Client: The residue that stands out at this site is a histidine. The target is the C-terminal, cobalamin-binding subunit of a bacterial methylmalonyl-CoA mutase, and in this family a loop histidine typically coordinates the cofactor's cobalt. The binder is an antibody Fv, with its heavy chain called HC and its light chain LC, each numbered sequentially as shown.

Target sequence: MVMKSSRRIPRVLIAKIGLDGHNRGAQVVAYGLRDAGMEVIYTGIRQIAAGVAKTAVEEDVDVIGVSSMVGAHLAVLKRLKRELEALHAADIPVMMGGIIPEEDYDELRELGAGAIFPPGSEVKNIVQYILGVTNGIMDSGSSGNLVRQ

Starting Fv: VH: EVQLQESGPSLVKPSQTLSLTCSVTGDSITKYDWSWIRKFPGNKLEYMGYIGDDGSTNYHPSLKSRISITRDTSKNQYYLQLNSVTTEDTATYYCASASGLVWGAGTTVTVSS VL: DIVLTQSPATLSVTPGDSVSLSCRASQSVEEFFHWYQQKSHESPRLLIKYADESASGIPSRFSGSGSGTDFTLSINSVETEDFGMYFCQQLSVKPSTFGGGTKLEIK

Computed backbone of the complex, before any changes:
């Protein structure tokens, strides 16, 4: 893997849009991604889609992860994609988390969801997705990210 | 099918604590967020607060000093406790999923001497 | 707190009429907005979720539109079972709030 030496550390925005019943799931994901060597921006509660899109552009993030109240996932993604397009940032991948009926997966992907992670998804799978769409490498924190020939 | 049923007293004296139970059947309460909502005489609805699937809570700011929402996952129940009630707390109390998809039948509570 | 203002307070109609109910938010709630019907001595029934999505089992004569601050519930060809109270709710900003209601009654 000679050509991986110069990839940057992914910057990931984790956000909760709308009325959210809990912070714990998003915090666990944020901590897991940080432990994997990523730069994580966690916006906390009381977010609207316009604010998330603005933060994503201002912080120059590589990926947006969003969760929402049960049943809000289609509305959240529709609005977030519209806001990103208005900021000329529609190419930023959006991953969806939370309780999402499987019957809605196709519509979410058609609306532009890059990935869907139901409750209990392993952090390693989320990491793998982010690395795939960003071509980034994880920050090892100990030996550096020198190319191994 | 998820179903919700409120239970508790229909009459509470001023300065006492109102305690209500919501019994949930058809699924585990640990999968969803659960709320208490009340409807005053005159048809005004108030979203009192909710308890999340992880046990965390969020309360209406005007009630924060005297409200408590708790749960018992082994009984599949969650609870409302409202301290120091006055006649202004007379209302029909509903338990509901926090998303508004499922509601209980409601229980009317009168606060009077 | 976000104030939801419903108008009119009362709407008197004959079965078969088509009507529109208005709800206006004091600031944008984007699409995080529900419509409910409540008949006497019943719990609220979700009609429209997230501004324009029909809830399960709701007749097609009910539809929702709007986003941001101005929302409309439309009922095409009101039926006798449609009379009752209608409430709007926002779920964008804590605390969640409800409108004061519109009473739909027989003329």
């Amino acid at each position: 893997m000679v050509m991986k030496s110069s990839r940057r550390i992914p910057r990931v925005l984790i956000a909760k849009i709308g009325l959210d019943g809990h912070n714990r799931g998003a915090q666990v994901v944020a901590y897991g991604l940080r432990d994997a060597g990523m730069e994580v921006i966690y916006t906390g509660i009381r977010q609207i889609a316009a604010g998330v899109a603005k933060t994503a552009v201002e912080e120059d993030v590589d990926v947006i992860g969003v969760s929402s109240m049960v049943g809000a996932h289609l509305a959240v993604l529709k609005r977030l994609k519209r806001e990103l397009e208005a900021l000329h940032a529609a190419d930023i991948p959006v991953m969806m988390g939370g309780i999402i009926p499987e019957e809605d997966y196709d519509e979410l992907r058609e609306l532009g969801a890059g990935a869907i992670f139901p409750p209990g998804s392993e952090v390693k799978n989320i990491v793998q997705y982010i690395l795939g769409v960003t071509n980034g490498i994880m920050d090892s924190g100990s030996s550096g990210n020198l190319v191994r020939q | 099918e998820v179903q919700l049923q409120e239970s508790g007293p229909s009459l509470v004296k001023p300065s006492q604590t109102l305690s209500l139970t919501c019994s949930v059947t058809g699924d585990s309460i640990t999968k969803y967020d659960w709320s208490w909502i009340r409807k005053f005489p005159g048809n005004k609805l108030e979203y009192m607060g909710y308890i999340g699937d992880d046990g965390s809570t969020n309360y209406h700011p005007s009630l924060k000093s005297r409200i408590s929402i708790t749960r018992d996952t082994s009984k599949n129940q969650y609870y409302l406790q409202l301290n120091s009630v006055t006649t202004e707390d007379t209302a029909t109390y509903y338990c509901a999923s926090a998303s508004g998809l499922v509601w209980g039948a409601g229980t009317t509570v009168t606060v009077s001497s | 707190d976000i104030v939801l203002t419903q108008s009119p307070a009362t709407l008197s109609v004959t079965p078969g009429d088509s009507v529109s109910l208005s709800c206006r938010a004091s600031q944008s709630v984007e699409e995080f907005f529900h419509w409910y019907q409540q008949k006497s001595h019943e719990s609220p029934r979700l009609l429209i979720k997230y501004a324009d999505e029909s809830a399960s089992g709701i007749p097609s004569r009910f539809s929702g539109s709007g986003s941001g601050t101005d929302f409309t519930l439309s009922i095409n060809s009101v039926e006798t079972e449609d009379f009752g109270m209608y409430f709007c709710q926002q779920l964008s900003v804590k605390p969640s709030t409800f409108g004061g209601g519109t009473k739909l009654e027989i003329k």

What surrounds that histidine, and how does the starting design meet it?

Consultant: It is target His22, in a loop with Leu19, Asp20 and Gly21. Nearby lie nonpolar residues such as Met69, Val70 and Ile99, and a set of arginines: Arg24, Arg46, Arg79 and Arg82. In the starting model, HC Asp53 hydrogen-bonds to His22, HC Tyr50 lies against Leu19 and Gly21, LC Phe32 covers Ile17 and Val76, and LC Glu31 forms salt bridges with Arg79 and Arg82. All of these structures and rankings are computed, not measured, and the predicted effects on binding may be mistaken.

Client: Round 1 makes one mutation in CDR-H2, HC Asp54 to Glu. How does it compare with the parent sequence, which is the starting design?

Consultant: It ranks about level, so the parent sequence stays. Asp54 touches target His22 and Arg24, and the modelled Glu54 touches the same two. The likely reason is that the mutation keeps the negative charge and adds only a little length.

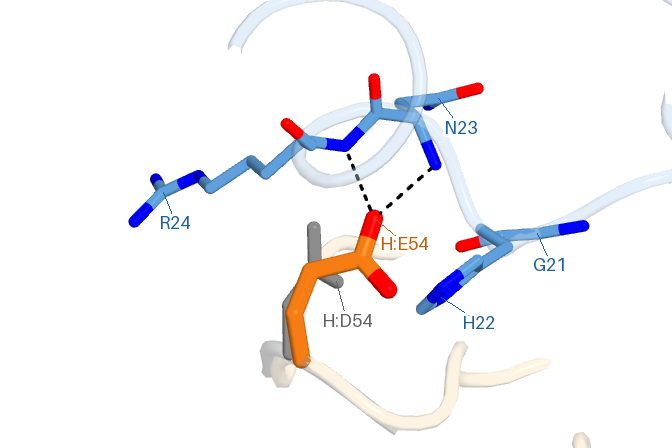
HC Asp54 to Glu near target Gly21, His22, Asn23 and Arg24, with the old side chain gray, the new one orange and the target blue. Each close-up shows one of several predicted models, with close polar atoms joined by dashes; the text counts only contacts that most of the models share.

Client: Round 2 combines HC Asp33 to Arg in CDR-H1, HC Asp53 to Gln in CDR-H2 and LC Phe32 to Val in CDR-L1. What happens?

Consultant: The predictions rank it far worse, and the parent sequence is kept. Asp33 hydrogen-bonds to the backbone of target Gly21, though it sits close to the like-charged Asp20. Asp53 bonds to His22, and Phe32 covers Ile17 and Val76. The model can't place the variant reliably, so its new contacts are unknown. One possible factor is that valine offers less surface than phenylalanine to those nonpolar residues, but the three mutations can't be separated.

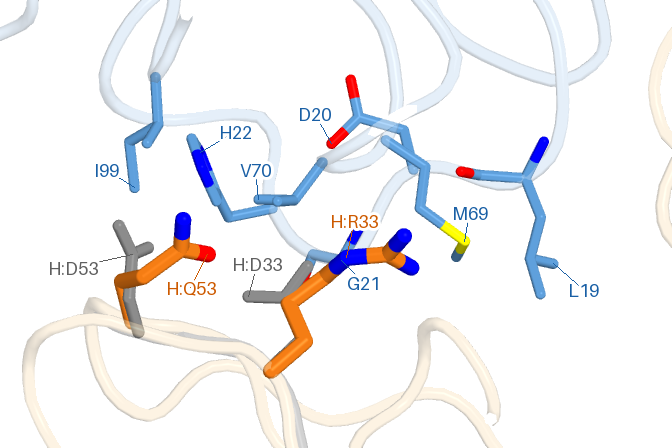
HC Asp33 to Arg and HC Asp53 to Gln, laid onto the earlier design's pose, near target Asp20, Gly21, His22 and Val70.

Client: Round 3 changes HC Gly52 to Ala in CDR-H2, LC Tyr50 to Arg in CDR-L2 and LC Leu91 to Lys in CDR-L3. Does that rank better or worse?

Consultant: Far worse, so nothing carries forward. Gly52 makes only slight contact with target Gly21. Tyr50 rests on Gly71, Ala72 and Ala75, while Leu91 lies against Leu19 and shares a backbone hydrogen bond with it. No dependable pose shows what replaces these contacts. Two new positive charges facing a largely nonpolar surface may be part of the problem, though the round doesn't isolate them.

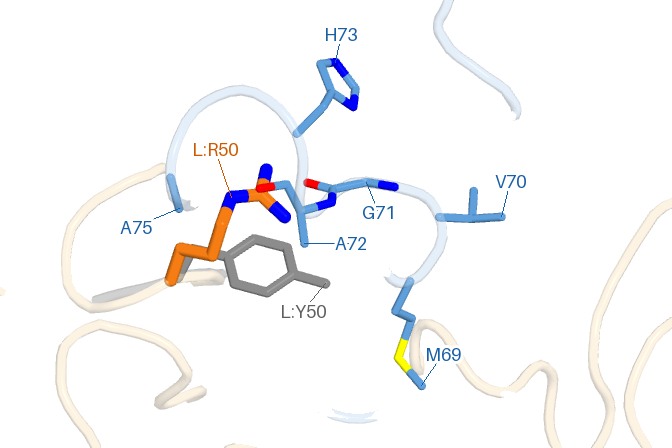
LC Tyr50 to Arg, laid onto the earlier design's pose, near target Val70, Gly71, Ala72 and Ala75.

Client: Round 4 uses closer substitutes: HC Asp33 to Asn, HC Asp53 to Asn and LC Tyr50 to Phe. Is the parent sequence replaced?

Consultant: No, this one also ranks far worse. The parent's Asp33 reaches the Gly21 backbone, Asp53 reaches His22, and Tyr50 lies on Gly71, Ala72 and Ala75. The predicted placement of the variant is too uncertain to say which of these survive. Asparagine is similar in size to aspartate but uncharged, so losing the negative charge beside His22 may matter. Tyrosine's missing hydroxyl could contribute as well.

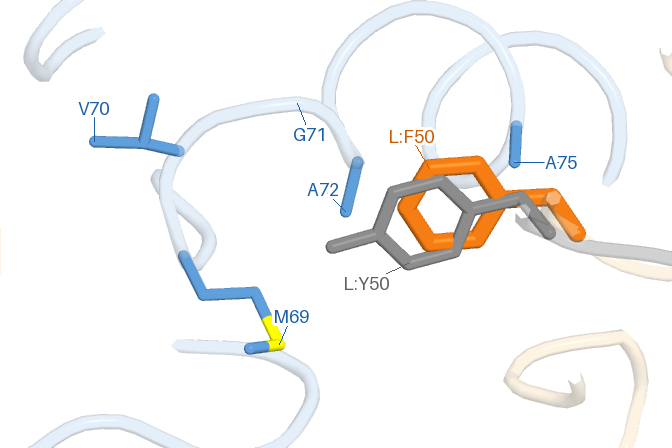
LC Tyr50 to Phe near target Val70, Gly71, Ala72 and Ala75.

Client: Round 5 is a single mutation in CDR-H2, HC Tyr50 to Ile. What is its ranking?

Consultant: Far worse than the parent sequence, which remains in place. Tyr50 packs against target Leu19 and Gly21. Isoleucine is nonpolar but lacks the aromatic ring and hydroxyl, and the model finds no trustworthy pose for it. Here the drop belongs to this one mutation, yet the contacts don't settle its cause.

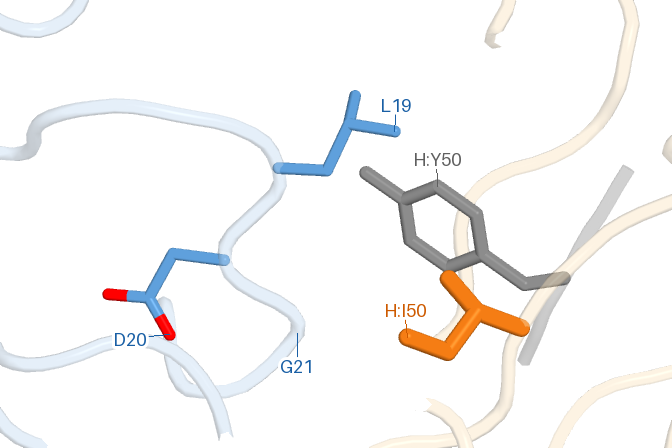
HC Tyr50 to Ile near target Leu19, Asp20 and Gly21.

Client: Round 6 turns to CDR-L3, with LC Ser92 to His alone. How does it fare?

Consultant: It falls far below the parent sequence in the predicted ranking and isn't adopted. Ser92 is a small residue that just grazes target Gly18, Leu19 and Ile48. Histidine is much larger, and its position is not modelled with confidence. Lack of room for the ring is a reasonable inference.

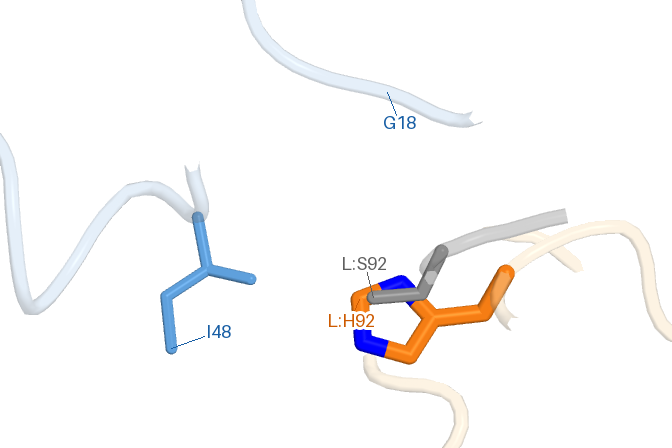
LC Ser92 to His near target Gly18 and Ile48.

Client: Round 7 tries another ring at that position, LC Ser92 to Tyr. Same parent sequence, so what is the result?

Consultant: Again far worse, and again the parent sequence stands. The serine's light contacts with Gly18, Leu19 and Ile48 give way to an unreliable prediction. Tyrosine is bulkier still, which fits the idea that this spot favors a small side chain.

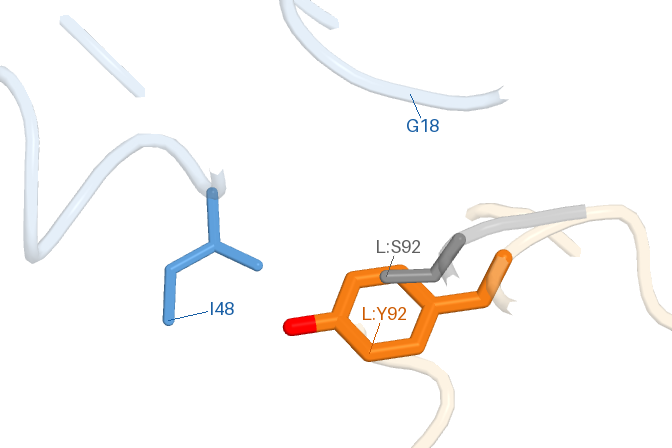
LC Ser92 to Tyr near target Gly18 and Ile48.

Client: Round 8 brings together HC Ser56 to Gln in CDR-H2, LC Glu31 to Asp in CDR-L1 and LC Leu91 to Met in CDR-L3. Where does it land?

Consultant: Far worse, with no change to the parent sequence. Ser56 lightly touches target Gly21 and His22, Glu31 holds salt bridges with Arg79 and Arg82, and Leu91 contacts Leu19. The variant's own contacts can't be read with confidence. Aspartate keeps the charge but is shorter, so it may reach the arginines less well. That remains a guess, because three positions change together.

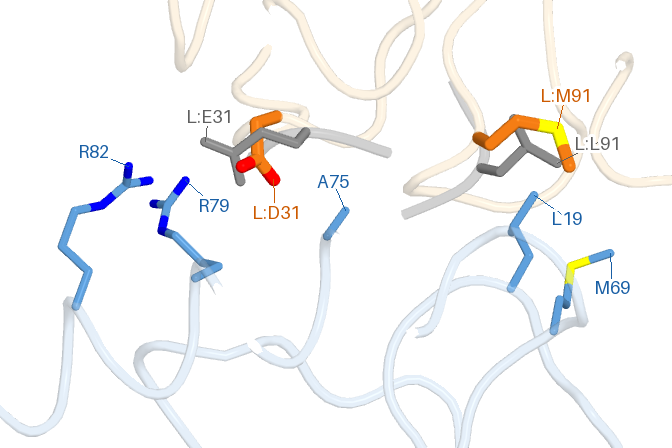
LC Leu91 to Met and LC Glu31 to Asp near target Leu19, Met69, Arg79 and Arg82.

Client: Round 9 alters HC Asp33 to Leu, LC Glu30 to Ile and LC Glu31 to Gln. Better or worse?

Consultant: Far worse, and the parent sequence carries on. Glu30 bonds to the backbone of target Ala49 and Ala50 and lies against Arg79, despite having like-charged Glu83 nearby. Glu31 pairs with Arg79 and Arg82, and Asp33 bonds to the Gly21 backbone. The new arrangement is unresolved. Both light-chain mutations remove negative charge next to arginines, a plausible cost, but Leu33 may share the blame.

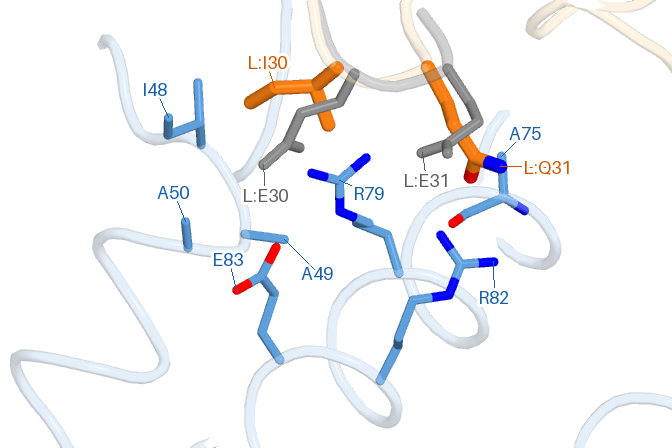
LC Glu30 to Ile and LC Glu31 to Gln, laid onto the earlier design's pose, near target Ala49, Ala50, Arg79 and Arg82.

Client: Round 10 makes one mutation in CDR-L3, LC Lys94 to Leu. What do the predictions say?

Consultant: It ranks better and becomes the parent sequence. Lys94 touches only target Leu19, whereas Leu94 covers both Leu19 and Arg46. A nonpolar side chain probably suits Leu19 better, and it takes a positive charge away from the neighborhood of Arg46. Elsewhere, HC Tyr50 gains a hydrogen bond to Arg46, and LC Phe32 now reaches Met69. In exchange, HC Asp54 lets go of Arg24, and LC Leu91 loses its backbone bond with Leu19.

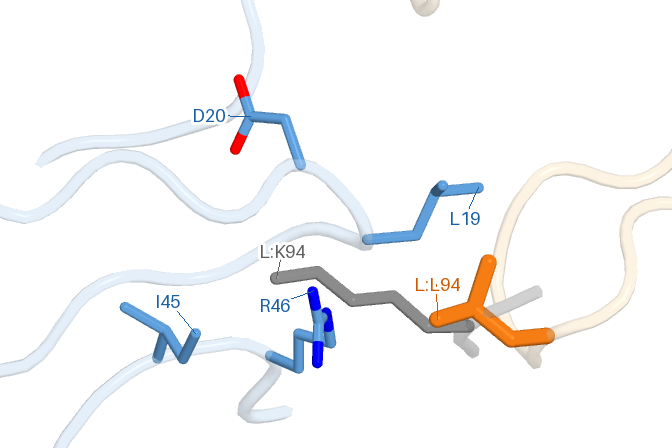
LC Lys94 to Leu near target Leu19, Asp20, Ile45 and Arg46.

Client: Round 11 builds on that sequence with HC Asn58 to Asp in CDR-H2, HC Ala98 to Leu in CDR-H3 and LC Phe32 to Asp in CDR-L1. How does it rank?

Consultant: Far worse, so the parent sequence still has Leu94 as its only change from the start. Asn58 skims target Arg46, and Ala98 has no steady target contact. Phe32 is the most involved of the three, lying among Ile17, Gly18, Met69 and Val76. The variant's pose is not dependable. A charged aspartate probably fits poorly among those mostly nonpolar residues, though the other two mutations can't be ruled out.

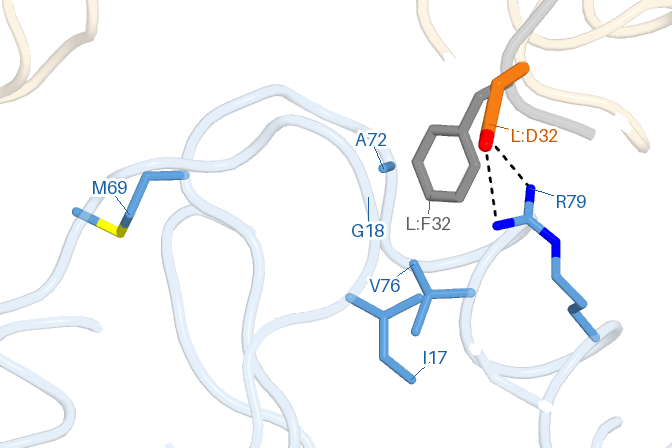
LC Phe32 to Asp near target Ile17, Gly18, Met69 and Val76.

Client: Round 12 puts together HC Tyr50 to Gly, HC Asp54 to Glu and HC Ala98 to Leu. Does the parent sequence change?

Consultant: Yes, this one ranks far better and takes over with all three mutations. Tyr50 had contacts with target Leu19, Asp20, Gly21 and Arg46, and Gly50 has no steady contact at all. Leu98 now packs against Leu19, and Glu54 forms a salt bridge with Arg24 that Asp54 lacked. HC Asp33 and the backbone of HC Thr30 also gain hydrogen bonds to His22. Perhaps Leu98 makes up for the cover Tyr50 gave Leu19. No single mutation earns the credit, and the gain can't be taken to show that Gly50 would work alone.

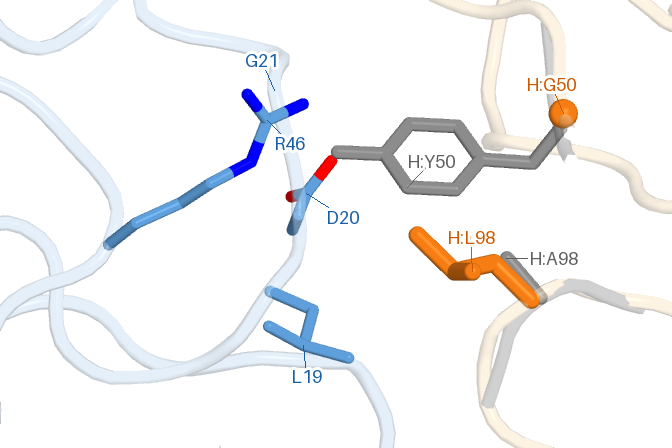
HC Tyr50 to Gly and HC Ala98 to Leu near target Leu19, Asp20, Gly21 and Arg46.

Client: Round 13 then tests HC Asp53 to Tyr, HC Ser99 to Ala and LC Leu94 to Ile. What comes of it?

Consultant: It ranks far worse, and the parent sequence from round 12 stays. This time the contacts are visible, in a shifted pose. Asp53 touches target His22 and bonds to the Asn23 backbone, but Tyr53 moves to Val70 and Ile99, where HC Tyr32 had been packing. Ala99 loses Ser99's contact with Met69, while Ile94 keeps Leu19 and Arg46. The bulk of Tyr53 may drive the shift, though the mutations aren't tested separately.

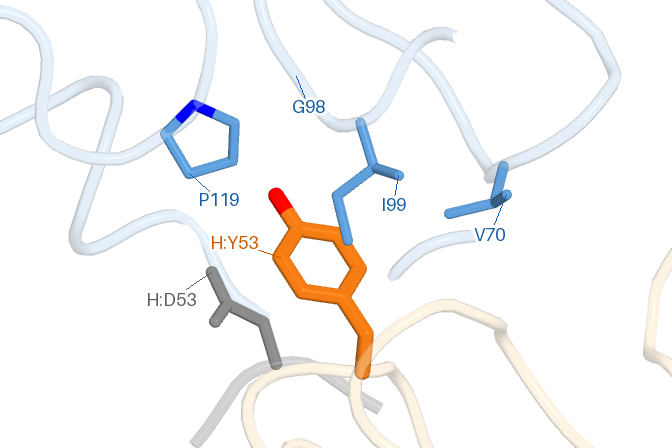
HC Asp53 to Tyr near target Val70, Gly98, Ile99 and Pro119, with the old binder laid onto the new pose.

Client: Round 14 changes HC Asp33 to Arg, HC Leu98 to Gln and LC Phe32 to Gly. How does that compare?

Consultant: Far worse, leaving the parent sequence as it was. Asp33 now bonds to both His22 and the Gly21 backbone, Leu98 covers Leu19, and Phe32 spans Ile17, Gly18, Met69, Ala72 and Val76. Nothing reliable is predicted in their place. Glycine has no side chain to fill the space of the ring, a likely loss, but its share of the drop is unknown.

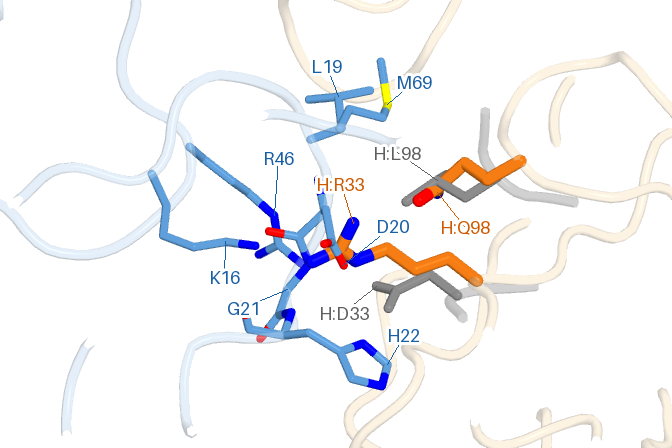
HC Asp33 to Arg and HC Leu98 to Gln, laid onto the earlier design's pose, near target Leu19, Asp20, Gly21 and His22.

Client: Round 15 returns to a single position, LC Leu94 to Gln. Does it improve the ranking?

Consultant: No, it ranks worse, though not by the wide margin of many other rounds. Gln94 still touches target Leu19 and Arg46 and even adds a hydrogen bond to Arg46. The likely drawback is a polar group against Leu19, which the extra bond doesn't offset in the predictions.

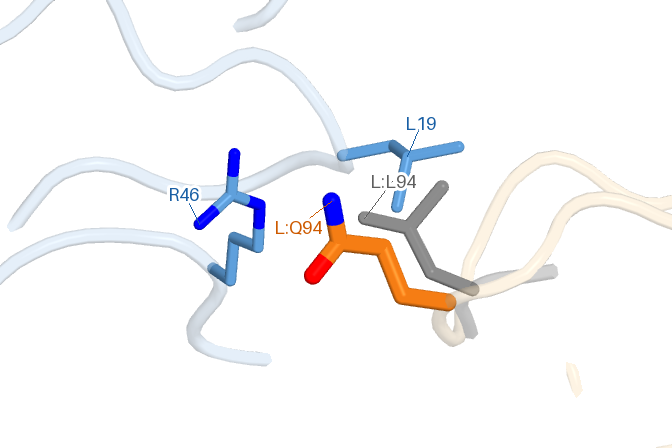
LC Leu94 to Gln near target Leu19 and Arg46.

Client: With no more rounds to consider, which sequence is the overall best?

Consultant: The round 12 sequence, which ranks far better than the starting design. It carries HC Gly50, HC Glu54, HC Leu98 and LC Leu94.

Final Fv: VH: EVQLQESGPSLVKPSQTLSLTCSVTGDSITKYDWSWIRKFPGNKLEYMGGIGDEGSTNYHPSLKSRISITRDTSKNQYYLQLNSVTTEDTATYYCASLSGLVWGAGTTVTVSS VL: DIVLTQSPATLSVTPGDSVSLSCRASQSVEEFFHWYQQKSHESPRLLIKYADESASGIPSRFSGSGSGTDFTLSINSVETEDFGMYFCQQLSVLPSTFGGGTKLEIK

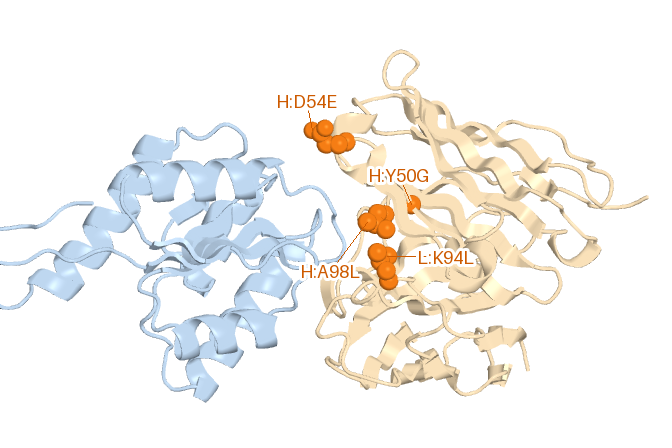
The whole final complex, with the target pale blue, the binder pale orange and the side chains that differ from the start shown as orange spheres.

Client: What does this target want from a binder?

Consultant: Around Leu19, the predictions favor nonpolar side chains. LC Leu94 has the clearest support, since it outranks both lysine and glutamine in single-mutation tests. HC Leu98 belongs to the winning combination, but it also appears in a losing one.

Near His22 and the Gly21 backbone, keep HC Asp33 and HC Asp53. Every replacement tried there ranks far worse, though always alongside other mutations. Facing the arginines, negative charge looks useful: LC Glu30 and LC Glu31 near Arg79 and Arg82, and HC Glu54 near Arg24. The glutamate at HC 54 makes no difference in the starting design, so its value may depend on its surroundings.

For the nonpolar pocket around Ile17, Met69 and Val76, keep the aromatic LC Phe32. LC Tyr50 is also best left alone over Gly71 and Ala72. Both lessons rest on combined mutations.

Avoid large rings at LC Ser92, where histidine and tyrosine each fail alone in the predictions. Treat HC position 50 with care: isoleucine ranks far worse by itself, while glycine succeeds only in company, in a different parent sequence.